A binder for this site on the RNase H type-1 domain-containing protein from Plakobranchidae faced a mixed chemical problem. Exposed leucine, methionine and tryptophan side chains lay among arginines, a lysine and stretches of open backbone. Covering greasy surface is generally favorable, but any polar group covered along with it loses its water and needs a new partner.

The target sequence was: MLVRERPIVTVKTDASGSAWGAVLNGVTTHGMWSDEERKEHINVLELKAALFGTQSLRREFLNCHIRIELDNTTAVACINNMGGTHPLSCNTITRELLLWCKARHIWLSACHIPGVDNSTADRHSRKH

The starting design, a helical minibinder of 80 residues, was: SRAEDKYWLKYAQNKYNMHKFFKKEEGVDDKELKATLKDLKKQIKALKKKFKNGEPVEDEAVAVANELDAAFDELDALAA

Folding the sequences together gives this model.
């Protein structure tokens, strides 16, 4: 359950089989998966996109609430349950993101958005 | 604040739940780790009671979260 005593910073992320993308307030970033990463399950890649996107959009986010919006309900649940009962590969990535946030006094949450509402994060995946 | 207390209490509770699940799934049966988790569970329960009574718990909840994060490194090593 979200408690809204902090300013919210929304990061939208997405993962394809080849790449990841992220956007915050119109500022975008992206990267390509390595050959090893491309072999991973899409749920793992979605969580990696959330991790890399949040870290790469390098703002001094202290005492804020980062809300990650993505189109993968498993990744959303994993973040919101702080790993919980999800597979080890997903828990490892979620733990890294949570520790990154805790070190910075950041609240972390996730929210599902349909792919149609995540077009900026998606644009690297389709029309090359 | 009340919101900070609530967030960090939820964080500690969820981290404890993750420990219990991971320990069960990996078949870890270590006496010291079990005693540590049992103690942290009691601390979380006490903090929930304090929170319900309106007492501030943020600092204590963060301390429990830090102990849970450190204990996870030990759990992960035992599962390897």

Each mutant was made from the best design so far, called the parent, and compared with it. No experiment stood behind the structures or the binding outcomes described here; all were predictions.

The first swap was Asp69→Tyr, in the binder's third helix. The aspartate had formed a salt bridge with target Lys102, made a backbone hydrogen bond with Arg95 and rested against Leu99. Predicted affinity was far lower. The model could not place the mutant with confidence, so its contacts were unknown, but trading a small acid for a bulky neutral ring probably suited this positively charged patch poorly.

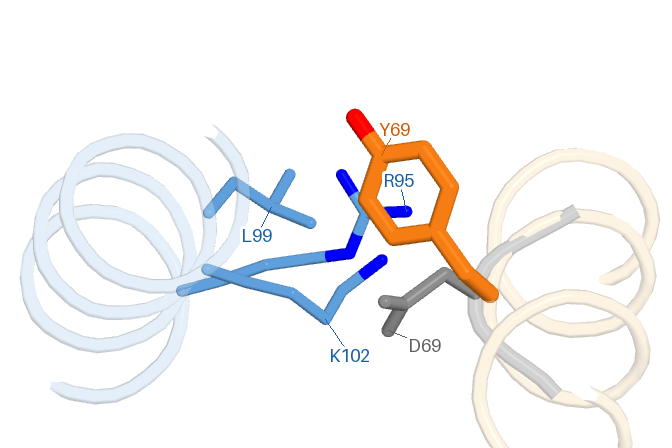
Asp69→Tyr overlaid on the parent's pose near target Arg95, Leu99 and Lys102, with the old side chain gray, the new one orange and target residues blue. These views use one predicted model apiece and draw its polar contacts as dashes; the text goes by what most predictions agree on, which may be fewer bonds.

The next mutant combined Asn14→Val, in the first helix, with Asp69→Met. Asn14 had lain against target Met82, while Asp69 had paired with Lys102. Together the swaps were expected to hurt, and no reliable pose emerged. Methionine could offer greasy contact but no charge to replace the salt bridge, although either swap might have caused the loss.

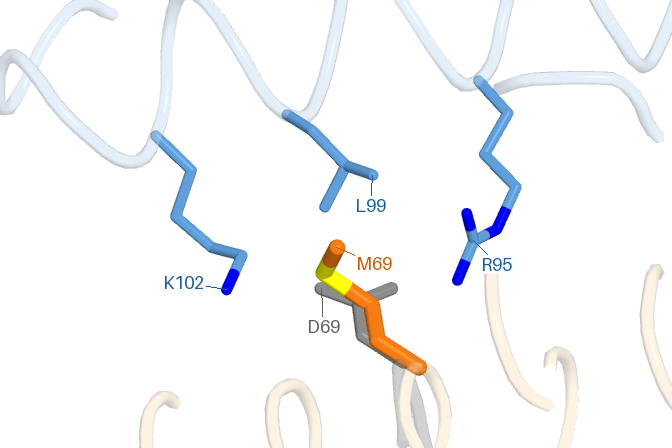
Asp69→Met overlaid on the parent's pose, with target Arg95, Leu99 and Lys102.

Asp69→Asn kept nearly the same shape beside target Arg95, Leu99 and Lys102 while removing the charge. By the model, this mutant was much less likely to bind, and its placement was uncertain. An amide can still form hydrogen bonds, so this conservative swap suggested that the negative charge itself mattered.

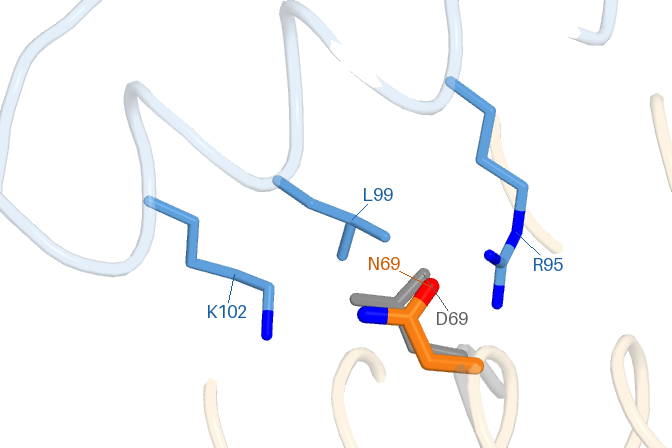
Asp69→Asn on the parent's pose, beside target Arg95, Leu99 and Lys102.

Glu4→Gln made the same kind of change early in the first helix, where the glutamate had formed a salt bridge with target Arg6 and leaned on Trp107. The swap was predicted to be harmful. No dependable complex was obtained, but the likely cost was the loss of charge pairing with Arg6.

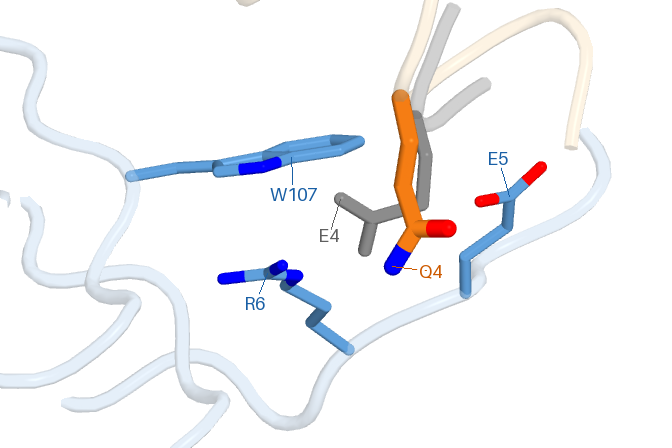
Glu4→Gln with target Glu5, Arg6 and Trp107.

Asn14→Gly and Asp69→Trp came together, replacing the side chains that had met target Met82 and Lys102, respectively. Predicted affinity fell sharply, and the model settled on no clear arrangement. Glycine tends to loosen a helix, and tryptophan again removed the acid at position 69. Their shares of the damage could not be separated.

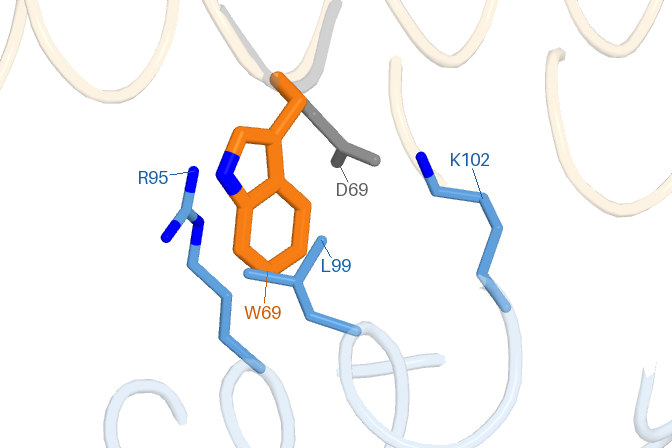
Asp69→Trp superimposed on the parent's pose, with target Arg95, Leu99 and Lys102.

Ala3→Glu and Phe22→Ile altered opposite ends of the first helix. Ala3 had nestled against target Val3, Glu5 and Trp107, and Phe22 had touched Leu88. The pair was expected to hurt badly, and it gave no trustworthy pose. A new acid might have been repelled by target Glu5, or the shorter isoleucine might have failed to reach Leu88.

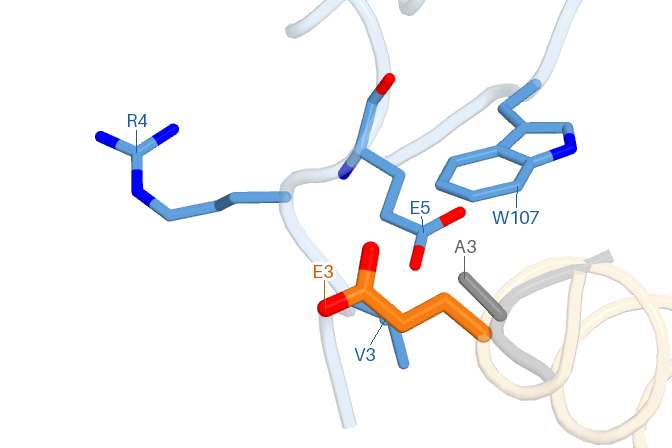
Ala3→Glu laid onto the parent's pose, with target Val3, Arg4, Glu5 and Trp107.

Another mutant joined Lys6→Glu with Tyr11→Gln. Lys6 had contacted target Val3, and Tyr11 had lain among Met82, Leu98 and Lys102. The combination was predicted to be very harmful, and the binder could not be positioned reliably. Either the charge reversal or the loss of the aromatic ring could have been responsible.

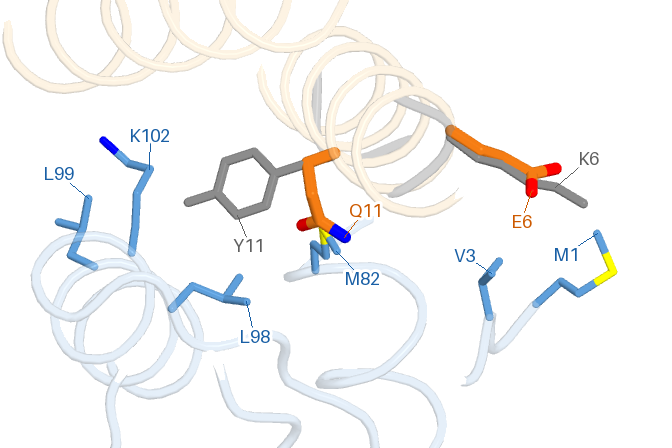
Tyr11→Gln and Lys6→Glu on the parent's pose, with target Met1, Val3, Met82, Leu98, Leu99 and Lys102.

Tyr11→Gln was then made alone, taking the ring away from target Met82, Leu98 and Lys102. Predicted affinity was again far lower, with no convincing pose. This swap was therefore enough to cause a large loss, leaving the effect of Lys6→Glu unknown. Glutamine probably lacked the broad, flat surface needed to cover those greasy side chains and the lysine's hydrocarbon stem.

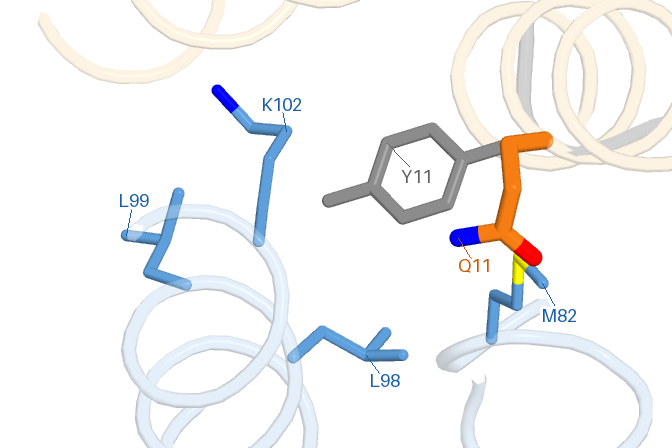
Tyr11→Gln overlaid on the parent's pose, among target Met82, Leu98, Leu99 and Lys102.

Ala3→Asn put a modestly larger, polar group where alanine had touched target Val3, Glu5 and Trp107. It was predicted to be harmless but no improvement, so the parent stayed. Asn3 kept only the Trp107 contact. Elsewhere, gains including a salt bridge from binder Asp76 to target Arg95 came with the loss of Asp69's backbone hydrogen bond, and the changes may have cancelled out.

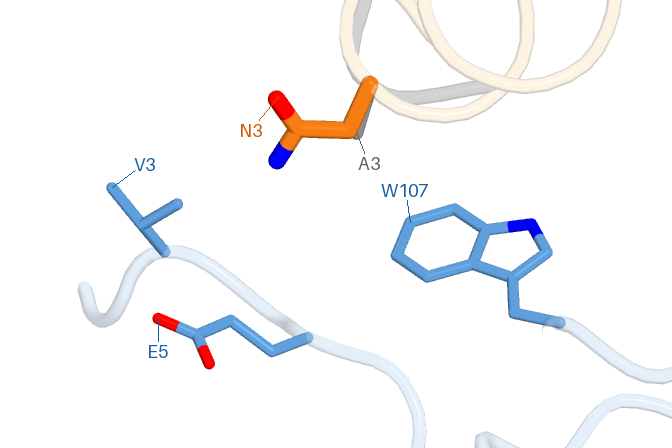
Ala3→Asn beside target Val3, Glu5 and Trp107.

Lys15→Tyr was paired with Asn66→Asp. Lys15, in the first helix, had held its positive charge close to target Arg95, and Asn66, in the third, had hydrogen-bonded to Lys102. Predicted affinity was much higher, and this mutant became the parent. Tyr15 settled against target Leu99, and Asp66 formed a salt bridge with Lys102. Binder Met18 and Phe21 also gained contacts with target Arg95 and Leu88, respectively. Removing a repulsion and adding an attraction both plausibly suited this basic patch, though neither swap was tested alone.

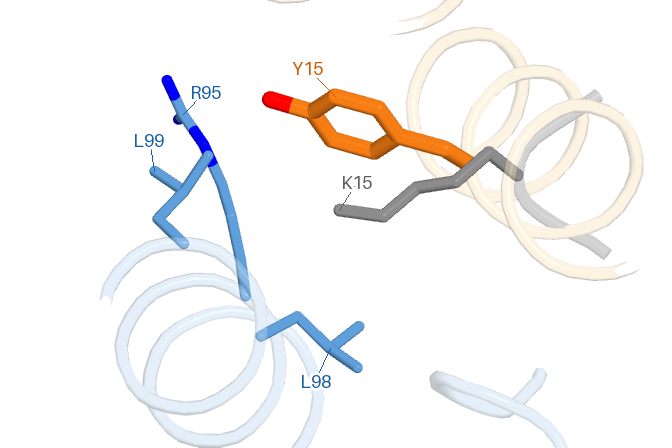
Lys15→Tyr with target Arg95, Leu98 and Leu99.

Ser1→His changed the loop at the binder's very beginning, where serine had hydrogen-bonded to target Glu5 in the new parent. The swap was expected to hurt greatly. Histidine made no lasting contact with the target, perhaps because its larger ring could not present a hydrogen-bond donor where the small hydroxyl had been.

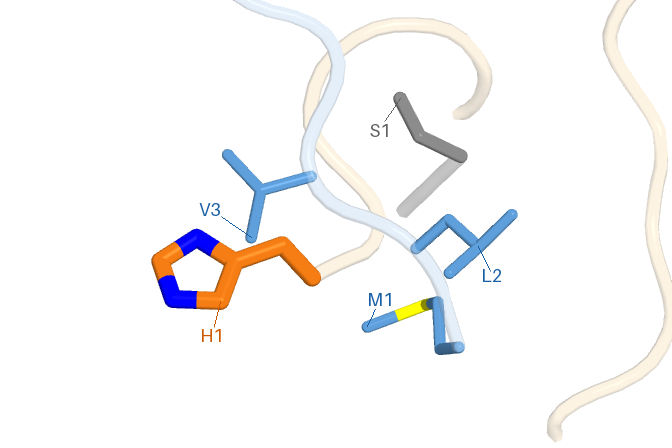
Ser1→His, with the parent laid onto the mutant's pose, near target Met1, Leu2 and Val3.

Lys10→Gln neutralized a first-helix residue that had only grazed target Asn80. By the model, the mutant was less likely to bind. Gln10 brushed target Met1 instead, and binder Lys6 also picked up a contact with Met1. These small changes did not explain the loss.

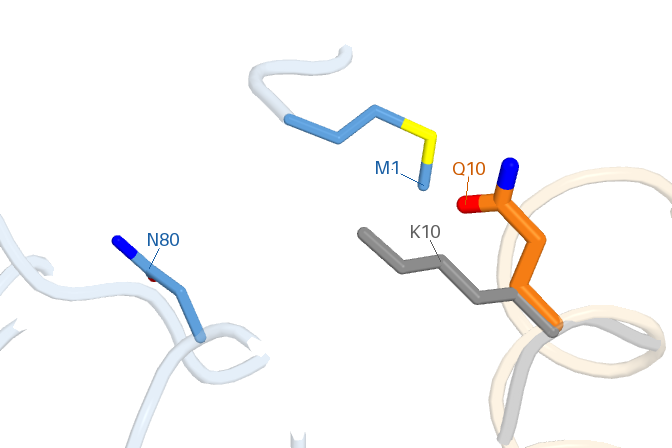
Lys10→Gln with target Met1 and Asn80.

Asn14→Ile placed a branched hydrocarbon where the amide had rested on target Met82. The swap was predicted to be very harmful. Ile14 reached target Asn80 and Leu98, but the whole binder shifted. Despite some new contacts, binder Glu4 lost its salt bridge to Arg6 and its hydrogen bond to Trp107, and Ala3 also left Trp107. Local greasy contact had apparently come at the expense of the fit farther along the helix.

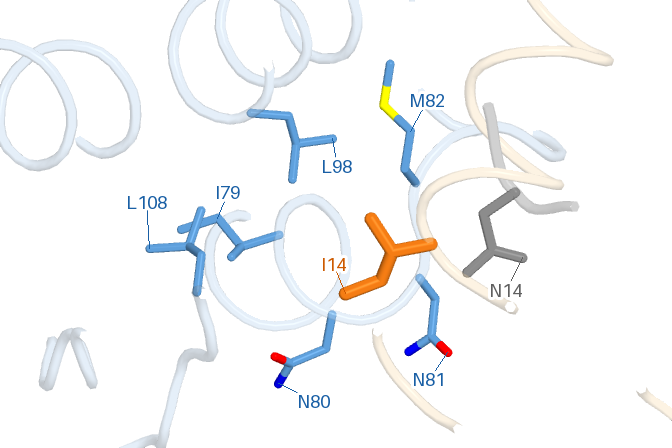
Asn14→Ile among target Ile79, Asn80, Asn81, Met82, Leu98 and Leu108.

Ala3→Phe enlarged a side chain that, in this parent, had sat against target Glu5 and Trp107. Predicted affinity dropped steeply, and the model found no secure placement. Since asparagine had been tolerated here in the starting design, the likeliest reading was that the space could take a modest side chain but not a phenyl ring.

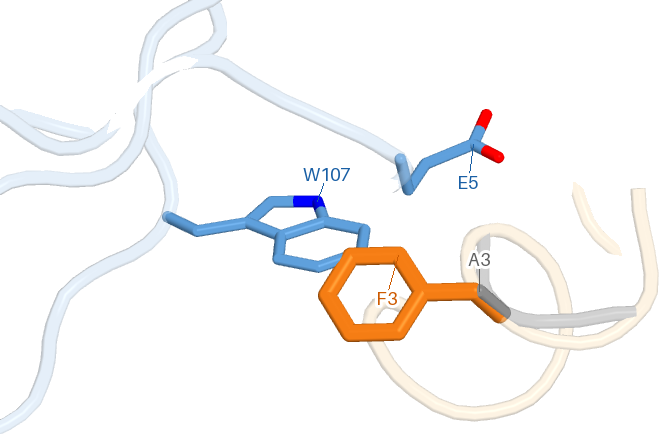
Ala3→Phe superimposed on the parent's pose, with target Glu5 and Trp107.

Phe72→Tyr added a hydroxyl to a third-helix ring that had lain against target Arg95. The swap was expected to help and was carried forward. Tyr72 kept that contact, while binder Tyr15 gained packing and a hydrogen bond with Arg95, and Asn14 bonded to the backbone of target Asn80. Binder Asp76 lost a salt bridge to Arg95, and Phe22 lost touch with Asn91. The hydroxyl showed no bond of its own to the target, so the benefit may have come from adjustments around it.

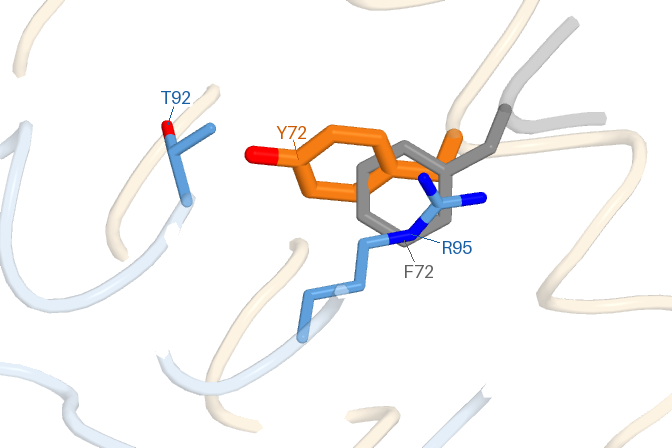
Phe72→Tyr beside target Thr92 and Arg95.

Asp73→Tyr changed the neighboring binder residue, which had formed a salt bridge with target Arg95. Predicted affinity was lower. The tyrosine found no stable partner, and other contacts lapsed, including binder Asn14's bond to Asn80 and Tyr15's packing against Met82. Arg95 seemed better served by an acid here than by another ring.

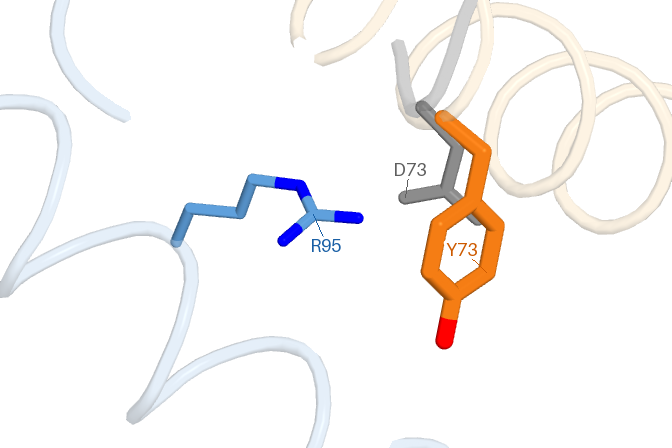
Asp73→Tyr with target Arg95.

His19→Pro altered a first-helix position that had made no consistent contact with the target. The swap was predicted to be helpful, and the mutant became the parent. Pro19 did not engage the target either, but binder Tyr15 gained contact with Leu98, and Asp69 gained a salt bridge to Arg95 and packing against Leu99. A few contacts disappeared, including Tyr11's hydrogen bond to the Leu98 backbone. Proline usually bends or destabilizes a helix, so it may have repositioned its neighbors, though the contacts did not establish this.

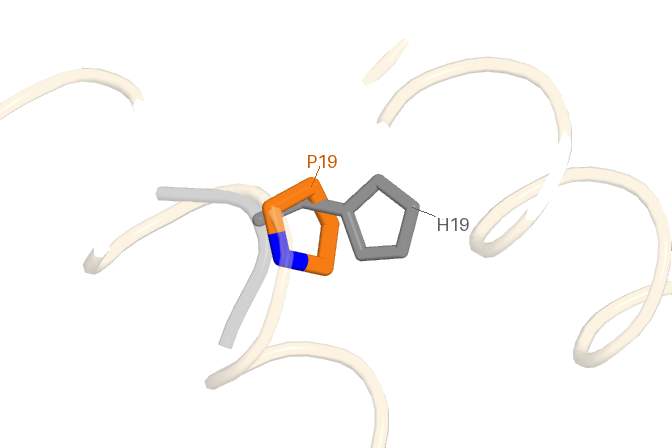
His19→Pro, with no target residue close enough to be drawn.

Glu25→Asp was combined with Asp73→Tyr. Glu25, late in the first helix, had touched and hydrogen-bonded to target His86, and Asp73 had paired with Arg95. By the model, this mutant was far less likely to bind. Asp25, one carbon shorter, no longer held the target, and Tyr73 lay against Leu99 without the salt bridge. Losing two polar links was the probable cause, although the shortening was never tested alone.

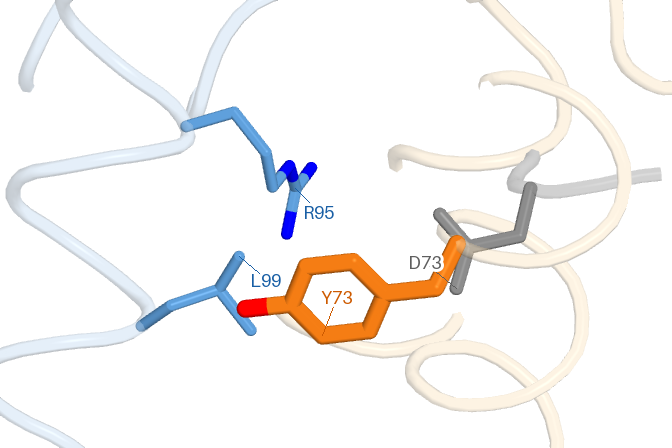
Asp73→Tyr near target Arg95 and Leu99.

Asn14→Glu replaced an amide that by now had been hydrogen-bonding to the backbone of target Asn80 and touching Asn81 and Met82. The swap was expected to hurt severely. Glu14 retained only Met82, and binder Phe21 lost its contacts with target His86 and Leu88. A charged carboxylate cannot donate a hydrogen bond to a backbone carbonyl, and a need for a compact, neutral amide would fit every mutant made at this position.

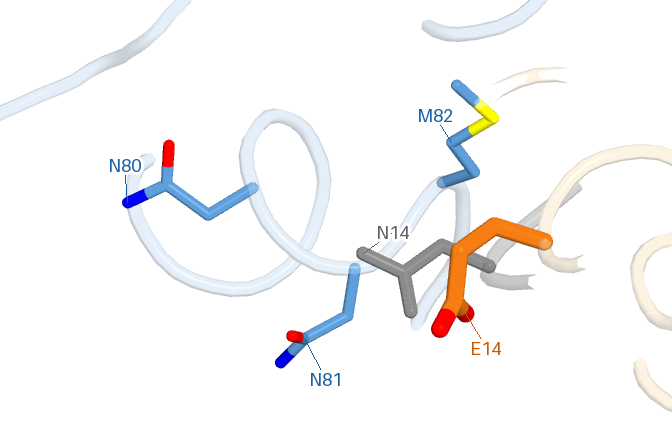
Asn14→Glu with target Asn80, Asn81 and Met82.

The best design overall carried Lys15→Tyr, His19→Pro, Asn66→Asp and Phe72→Tyr. Its predicted affinity was far higher than that of the starting design, and its interface was modelled with confidence.

Its sequence was: SRAEDKYWLKYAQNYYNMPKFFKKEEGVDDKELKATLKDLKKQIKALKKKFKNGEPVEDEAVAVADELDAAYDELDALAA

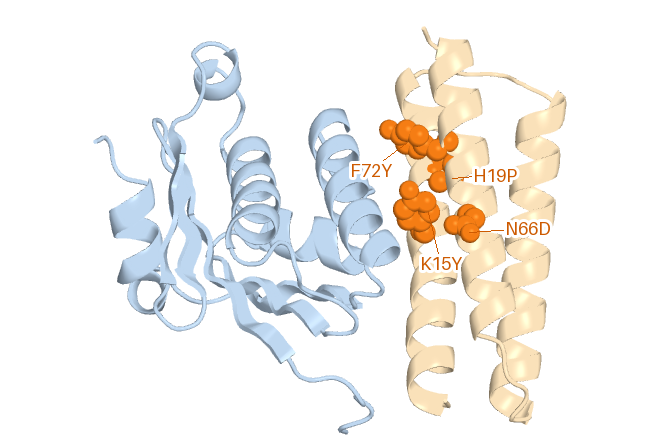
The whole final complex, with the target pale blue, the binder pale orange and the side chains that differ from the start as orange spheres.

Taken together, the predictions favored a binder that met target Arg95 and Lys102 with acids and covered the nearby greasy surface with aromatic rings. On the binder's third helix, Asp66 paired with Lys102, Asp69 and Asp73 paired with Arg95, and Tyr72 lay against that arginine. On the first helix, Tyr11 and Tyr15 covered target Met82 and Leu98, while the small amide of Asn14 bonded to exposed backbone. Proline was favored at position 19, though its apparently indirect effect offered no general rule for helices.

Both ends of the first helix also carried the modelled interface. At one, binder Glu4 paired with target Arg6 and Tyr7 lay on Trp107, with serine preferred at position 1 and a small residue at position 3. At the other, binder Phe21 and Phe22 covered target Leu88, and Glu25 had the length to reach His86. The predictions argued against removing the acids at binder positions 4, 69 and 73, losing the ring at 11, crowding position 3, or making position 14 greasy or charged, and probably against placing a positive charge beside target Arg95.